Mutating a nanobody against a WXG100 family protein

The target is a WXG100 family type VII secretion target from Mycobacteriales, or possibly one domain of it. The binder is a nanobody of 116 residues.

Target sequence: MAGVNADPSSLRTLRADIDRTQREIKQAIARTRGALRSAQWKDSMKDQFERELESTLRTLDAFDRNADQLKAHLDRKARELDQYLGR

Starting design: EVQLVESGGGLVQAGGSLRLFCAASGFSFSFYDIAWLRQAPGKRREWVALIDLLDRTTYADSVKDRFTISRDNAKNTVSLQMNSLKPEDTAIYFCARDFVTPFDLWGQGTQVTVSS

The starting design lies against a helical face of the target. In CDR1, Phe31 nestles among target Ile25, Ile29, Leu57 and Leu60, while Ser28 and Ser30 hydrogen-bond to target Asp61. In CDR2, Leu53 and Leu54 cover the area around target Lys26. In CDR3, Phe99 and Val100 flank target Arg33, and Asp98 pairs with target Arg37.

Residues are numbered sequentially along each chain, not by an antibody convention. All structures and changes in binding described here come from computation, not experiment. Each design mutates the parent sequence, the best nanobody up to that point, and is compared with it.

1. Phe99Pro gives a predicted loss. Phe99 lies against target Ile29, Arg33, Leu53 and Leu57, and its backbone hydrogen-bonds to target Arg37. The proline design cannot be placed reliably, so its contacts are unknown. Proline's rigid backbone may suit this loop poorly.

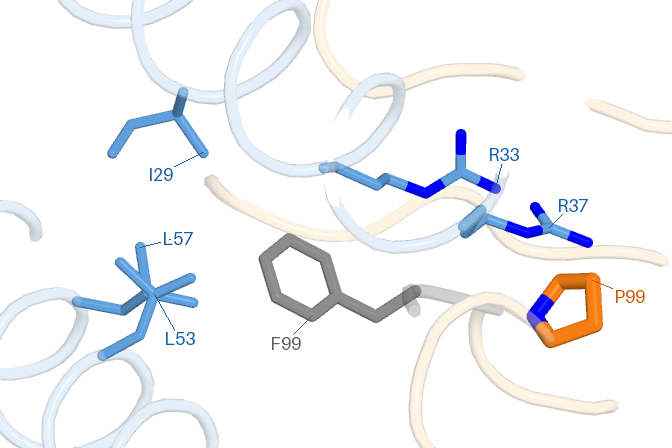
Phe99Pro overlaid on the parent's pose near target Ile29, Arg33 and Arg37, with the old side chain gray, the new one orange and target residues blue. In every panel, a dashed line is a polar contact in that particular model; the text counts only contacts that most of the models share.

2. Leu53Ile/Arg56Glu brings a predicted gain. Binder Ile53 still touches target Lys26 and Ile29 but leaves Ala30, and neither residue at binder position 56 makes a lasting contact. Binder Ser28 trades its hydrogen bond to target Asp61 for bonds to the backbone of target Leu57 and Arg58, suggesting that the nanobody settles differently. Neither mutation can be credited alone, and both enter the parent sequence.

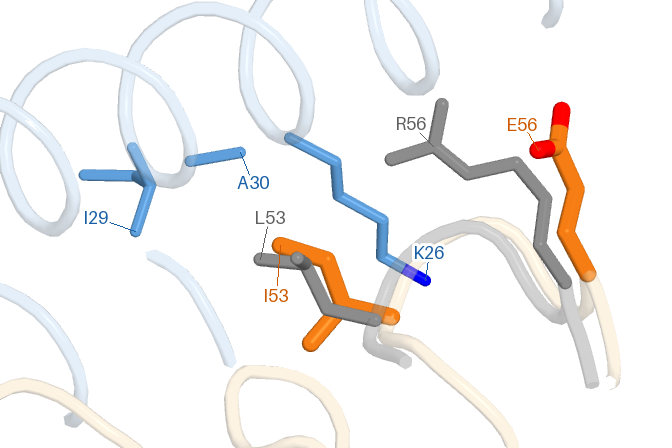
Leu53Ile/Arg56Glu, with target Lys26, Ile29 and Ala30.

3. With Ser30Arg, the result is a predicted gain. The serine offers only a hydrogen bond to target Asp61. Arginine holds Asp61 through its backbone, lies along target Asp64 and Arg65, and forms salt bridges with target Asp64 and Asp68. A long, positive side chain appears well matched to this acidic stretch, although binder Asn73 and Asn76 lose their bonds to Arg65. Arg30 joins the parent sequence.

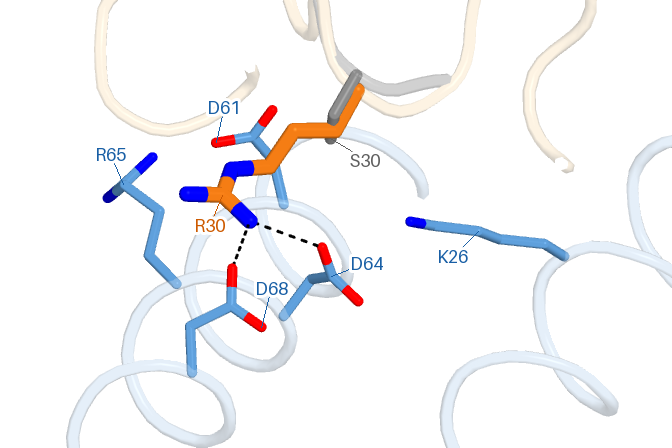
Ser30Arg, with target Asp61, Asp64, Arg65 and Asp68.

4. Arg30Leu causes a large predicted loss. Leucine touches target Lys26 and Asp64, but both salt bridges and the backbone bond to target Asp61 disappear. Nonpolar contact seems a poor substitute for charge pairing among these carboxylates.

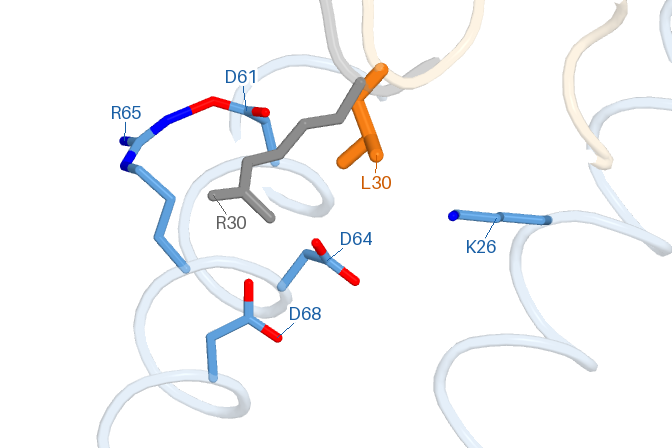
Arg30Leu, with target Lys26, Asp61, Asp64 and Asp68.

5. Val100Ala leaves predicted binding essentially unchanged. Valine contacts target Arg33, Leu36 and Glu50 and makes a backbone bond to Arg37, whereas alanine keeps only Leu36. The other contacts apparently add little. With no advantage to alanine, the parent sequence keeps valine.

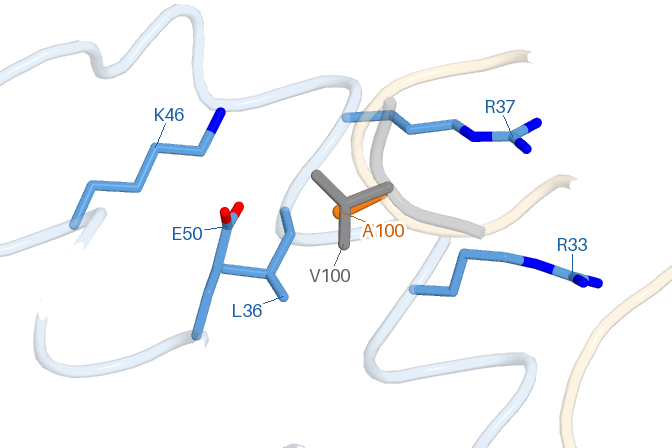
Val100Ala, with target Arg33, Leu36, Arg37 and Glu50.

6. Arg30Lys produces a large predicted loss. Lysine forms salt bridges with target Asp61 and Asp64, but it misses Asp68 and lacks arginine's close packing and backbone bond. Binder Phe31 also loses target Ile25 and Asp64. Positive charge alone is thus insufficient, and arginine's longer reach and broad guanidinium group probably matter.

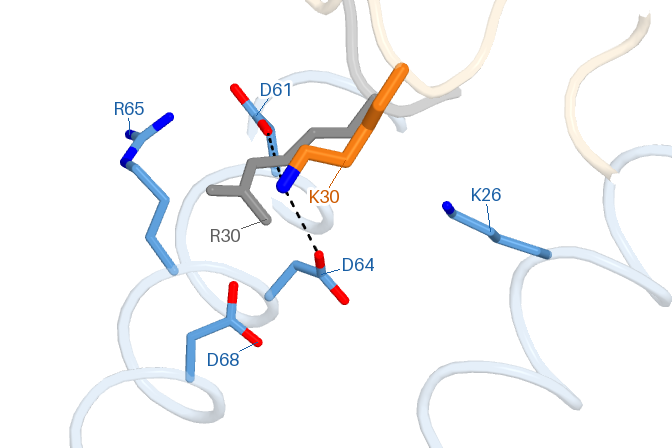
Arg30Lys, with target Asp61, Asp64, Arg65 and Asp68.

7. For Phe99Ile, the outcome is a large predicted loss. Isoleucine keeps target Arg33 and the backbone bond to Arg37, but exchanges target Ile29, Leu53 and Leu57 for Glu54. The salt bridge from binder Asp33 to target Arg33 also breaks. Branching next to the backbone may constrain the loop and unsettle its neighbors.

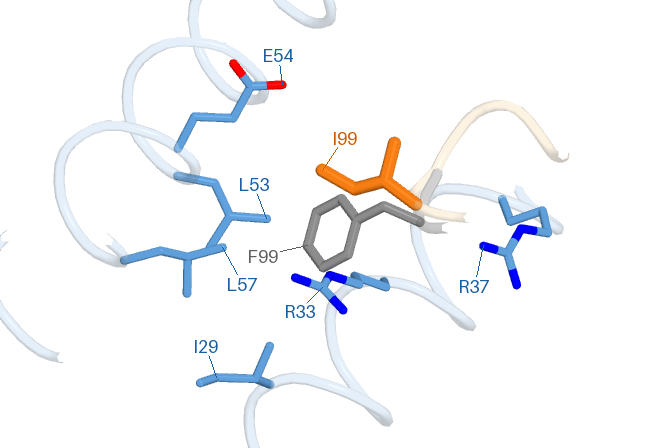
Phe99Ile, with target Ile29, Arg33, Leu53, Glu54 and Leu57.

8. Val100Lys leads to a predicted loss. Lysine stays against target Glu50 and gains a salt bridge to target Glu54, but gives up target Arg33, Leu36 and the backbone bond to Arg37. Binder Tyr32 loses its own bond to Glu54. Since alanine is tolerated while touching only Leu36, leaving that nonpolar partner may be part of the cost.

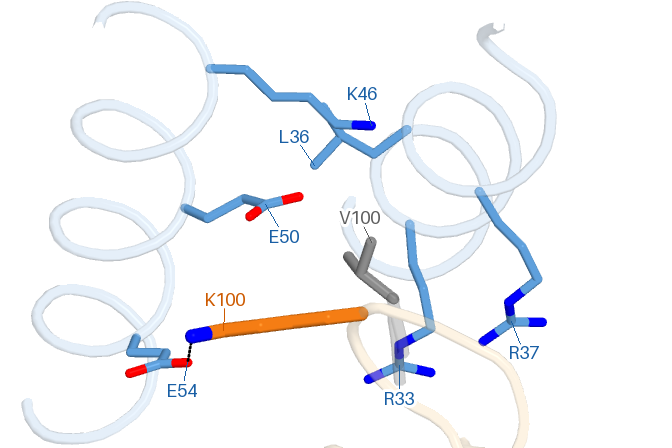
Val100Lys, with target Leu36, Glu50 and Glu54.

9. Ile53Arg/Val100Leu results in a large predicted loss. Binder Arg53 exchanges target Ile29 for Ala30 and brings its positive charge near target Arg33. Binder Leu100 preserves valine's packing, though not the backbone bond to target Arg37. Repulsion at position 53 is a plausible cause, but the two effects cannot be separated.

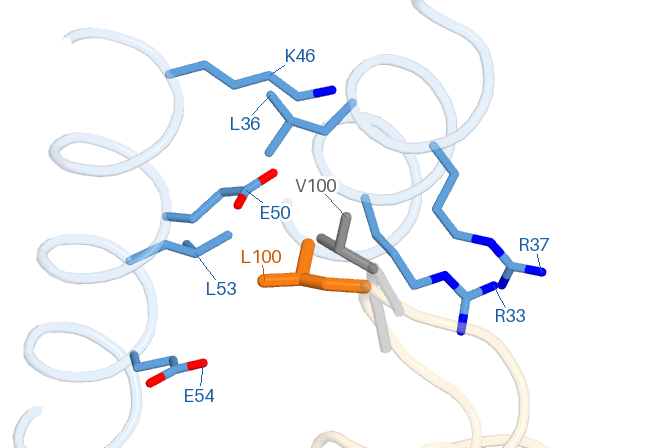
Val100Leu, with target Arg33, Leu36, Arg37 and Glu50.

10. Ser28Pro/Leu54Arg yields a predicted loss. Proline rests against target Leu57, Arg58 and Asp61, but has no hydroxyl to bond to the Arg58 backbone. Binder Leu54 spans target Arg23, Lys26 and Gln27, while its replacement keeps only Gln27, perhaps repelled by the two basic residues. Either mutation could be responsible.

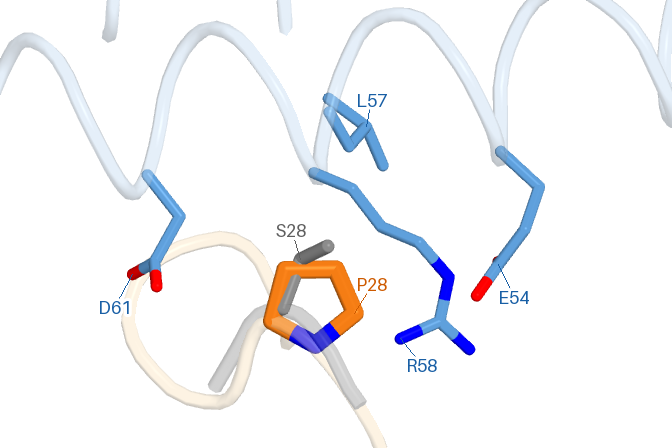
Ser28Pro, with target Leu57, Arg58 and Asp61.

11. Ser28Trp/Leu54Phe incurs a large predicted loss. Tryptophan touches target Leu57, Arg58 and Asp61 without serine's hydrogen bond, and phenylalanine shifts from target Arg23 toward Ala30 while keeping Lys26 and Gln27. Both rings find contacts, so added surface alone does not seem to help. Their individual effects are unresolved.

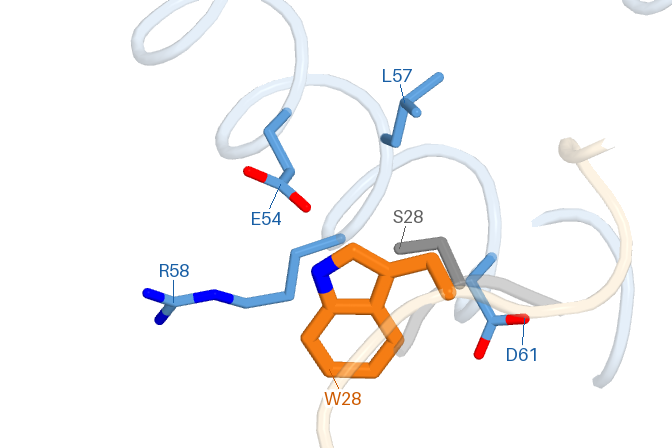
Ser28Trp, with target Leu57, Arg58 and Asp61.

12. Leu54Gln gives a predicted loss. Where leucine sits firmly against target Arg23, Lys26 and Gln27, glutamine only grazes Lys26, Gln27 and Ala30. These long polar side chains have hydrocarbon stems, which leucine probably covers better than an amide can.

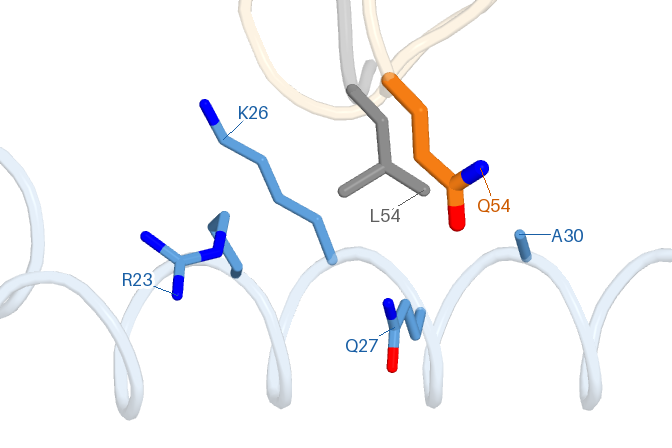
Leu54Gln, with target Arg23, Lys26, Gln27 and Ala30.

13. Asp98Leu brings a predicted loss. The salt bridge to target Arg37 is replaced by faint contact with Arg33 and Arg37. This mirrors Arg30Leu: leucine likely offers too little to make up for a well-placed charge pair.

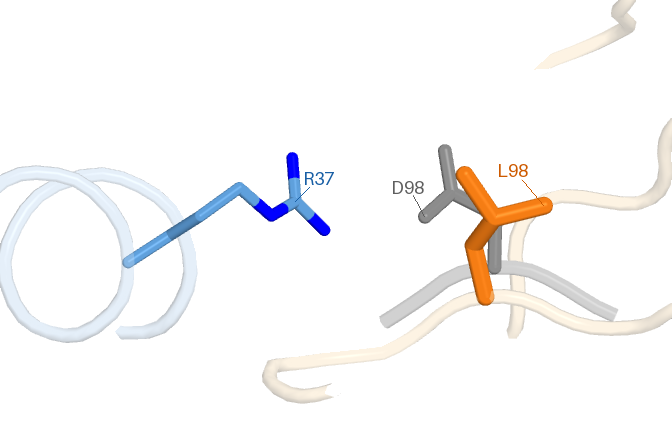
Asp98Leu, with target Arg37.

14. With Ser28Val/Leu54Ser, the result is a large predicted loss. Valine touches target Leu57, Arg58 and Asp61 and makes a backbone bond to target Glu54, but serine's bond to the Arg58 backbone is gone. Binder Ser54 only brushes target Lys26. Both changes remove interactions, and both may contribute.

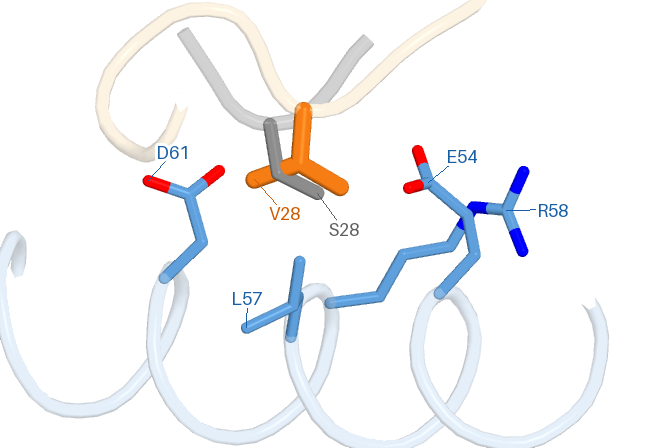
Ser28Val, with target Glu54, Leu57, Arg58 and Asp61.

15. Phe99Gly produces a predicted gain. Glycine gives up all the ring's packing against target Ile29, Arg33, Leu53 and Leu57, keeping only the backbone bond to Arg37. The contacts do not explain the improvement. One inference, consistent with the proline and isoleucine designs, is that backbone freedom matters more here than hydrophobic bulk. Gly99 enters the parent sequence.

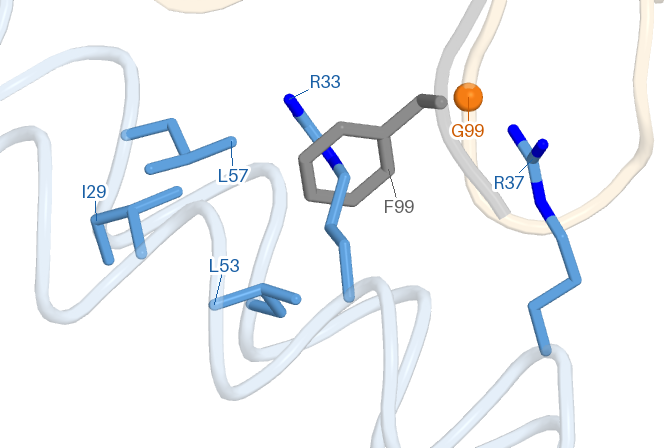
Phe99Gly, with target Ile29, Arg33, Arg37, Leu53 and Leu57.

16. Ser28Lys causes a large predicted loss. Lysine lies against target Leu57, Arg58 and Asp61 but forfeits serine's hydrogen bonds to the Leu57 and Arg58 backbone. Binder Arg30 also loses its backbone bond to Asp61. This single mutation supports what the paired ones suggest, that a small hydroxyl fits best against this part of the helix.

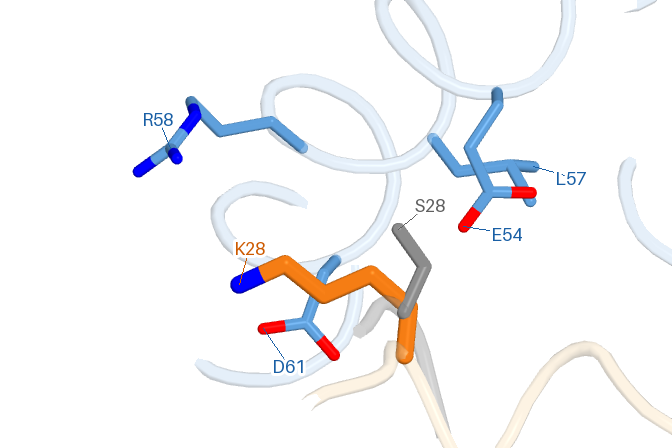
Ser28Lys, with target Leu57, Arg58 and Asp61.

17. Val100Ser leads to a predicted loss. Serine drops target Arg33 and Glu50 and keeps only Leu36, and some CDR1 contacts also lapse. Alanine has the same lone partner without a penalty, so a polar hydroxyl beside Leu36 may be the difficulty, although the two are tested in different parent sequences.

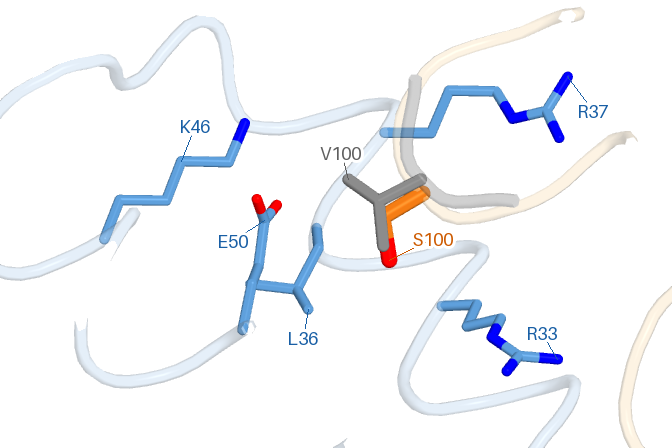
Val100Ser, with target Arg33, Leu36 and Glu50.

The best overall is design 15, which carries Ser30Arg/Leu53Ile/Arg56Glu/Phe99Gly. It shows a large predicted gain over the starting design, and its interface is modelled with confidence.

Final design: EVQLVESGGGLVQAGGSLRLFCAASGFSFRFYDIAWLRQAPGKRREWVALIDILDETTYADSVKDRFTISRDNAKNTVSLQMNSLKPEDTAIYFCARDGVTPFDLWGQGTQVTVSS

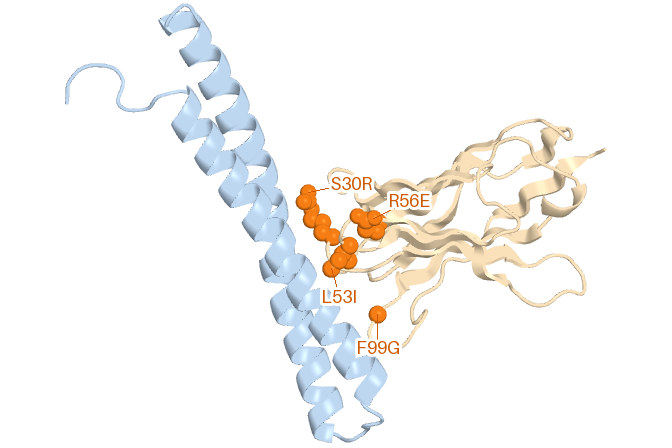
The final complex, with the target pale blue, the binder pale orange and side chains that differ from the start shown as orange spheres.

Against this target, the predictions favor a binder with a nonpolar center and precise polar contacts around it. Binder Phe31, never mutated here, fills the patch formed by target Ile25, Ile29, Leu57 and Leu60. Beside it, the preferred residues are serine at binder position 28, bonding to the target's helix backbone, and arginine at 30, reaching target Asp64 and Asp68. CDR2 fares best with aliphatic side chains at 53 and 54 around target Lys26, though Ile53 is supported only together with Glu56. In CDR3, the predictions favor aspartate at 98 for target Arg37, glycine at 99, and a small nonpolar residue at 100 for target Leu36.

They disfavor losing the hydroxyl at binder position 28, leucine or lysine at 30, leucine at 98, proline or isoleucine at 99, and polar side chains at 54 or 100. Positive charge at 53 or 54, near the target's basic residues, also looks unfavorable, although it appears only in paired mutations.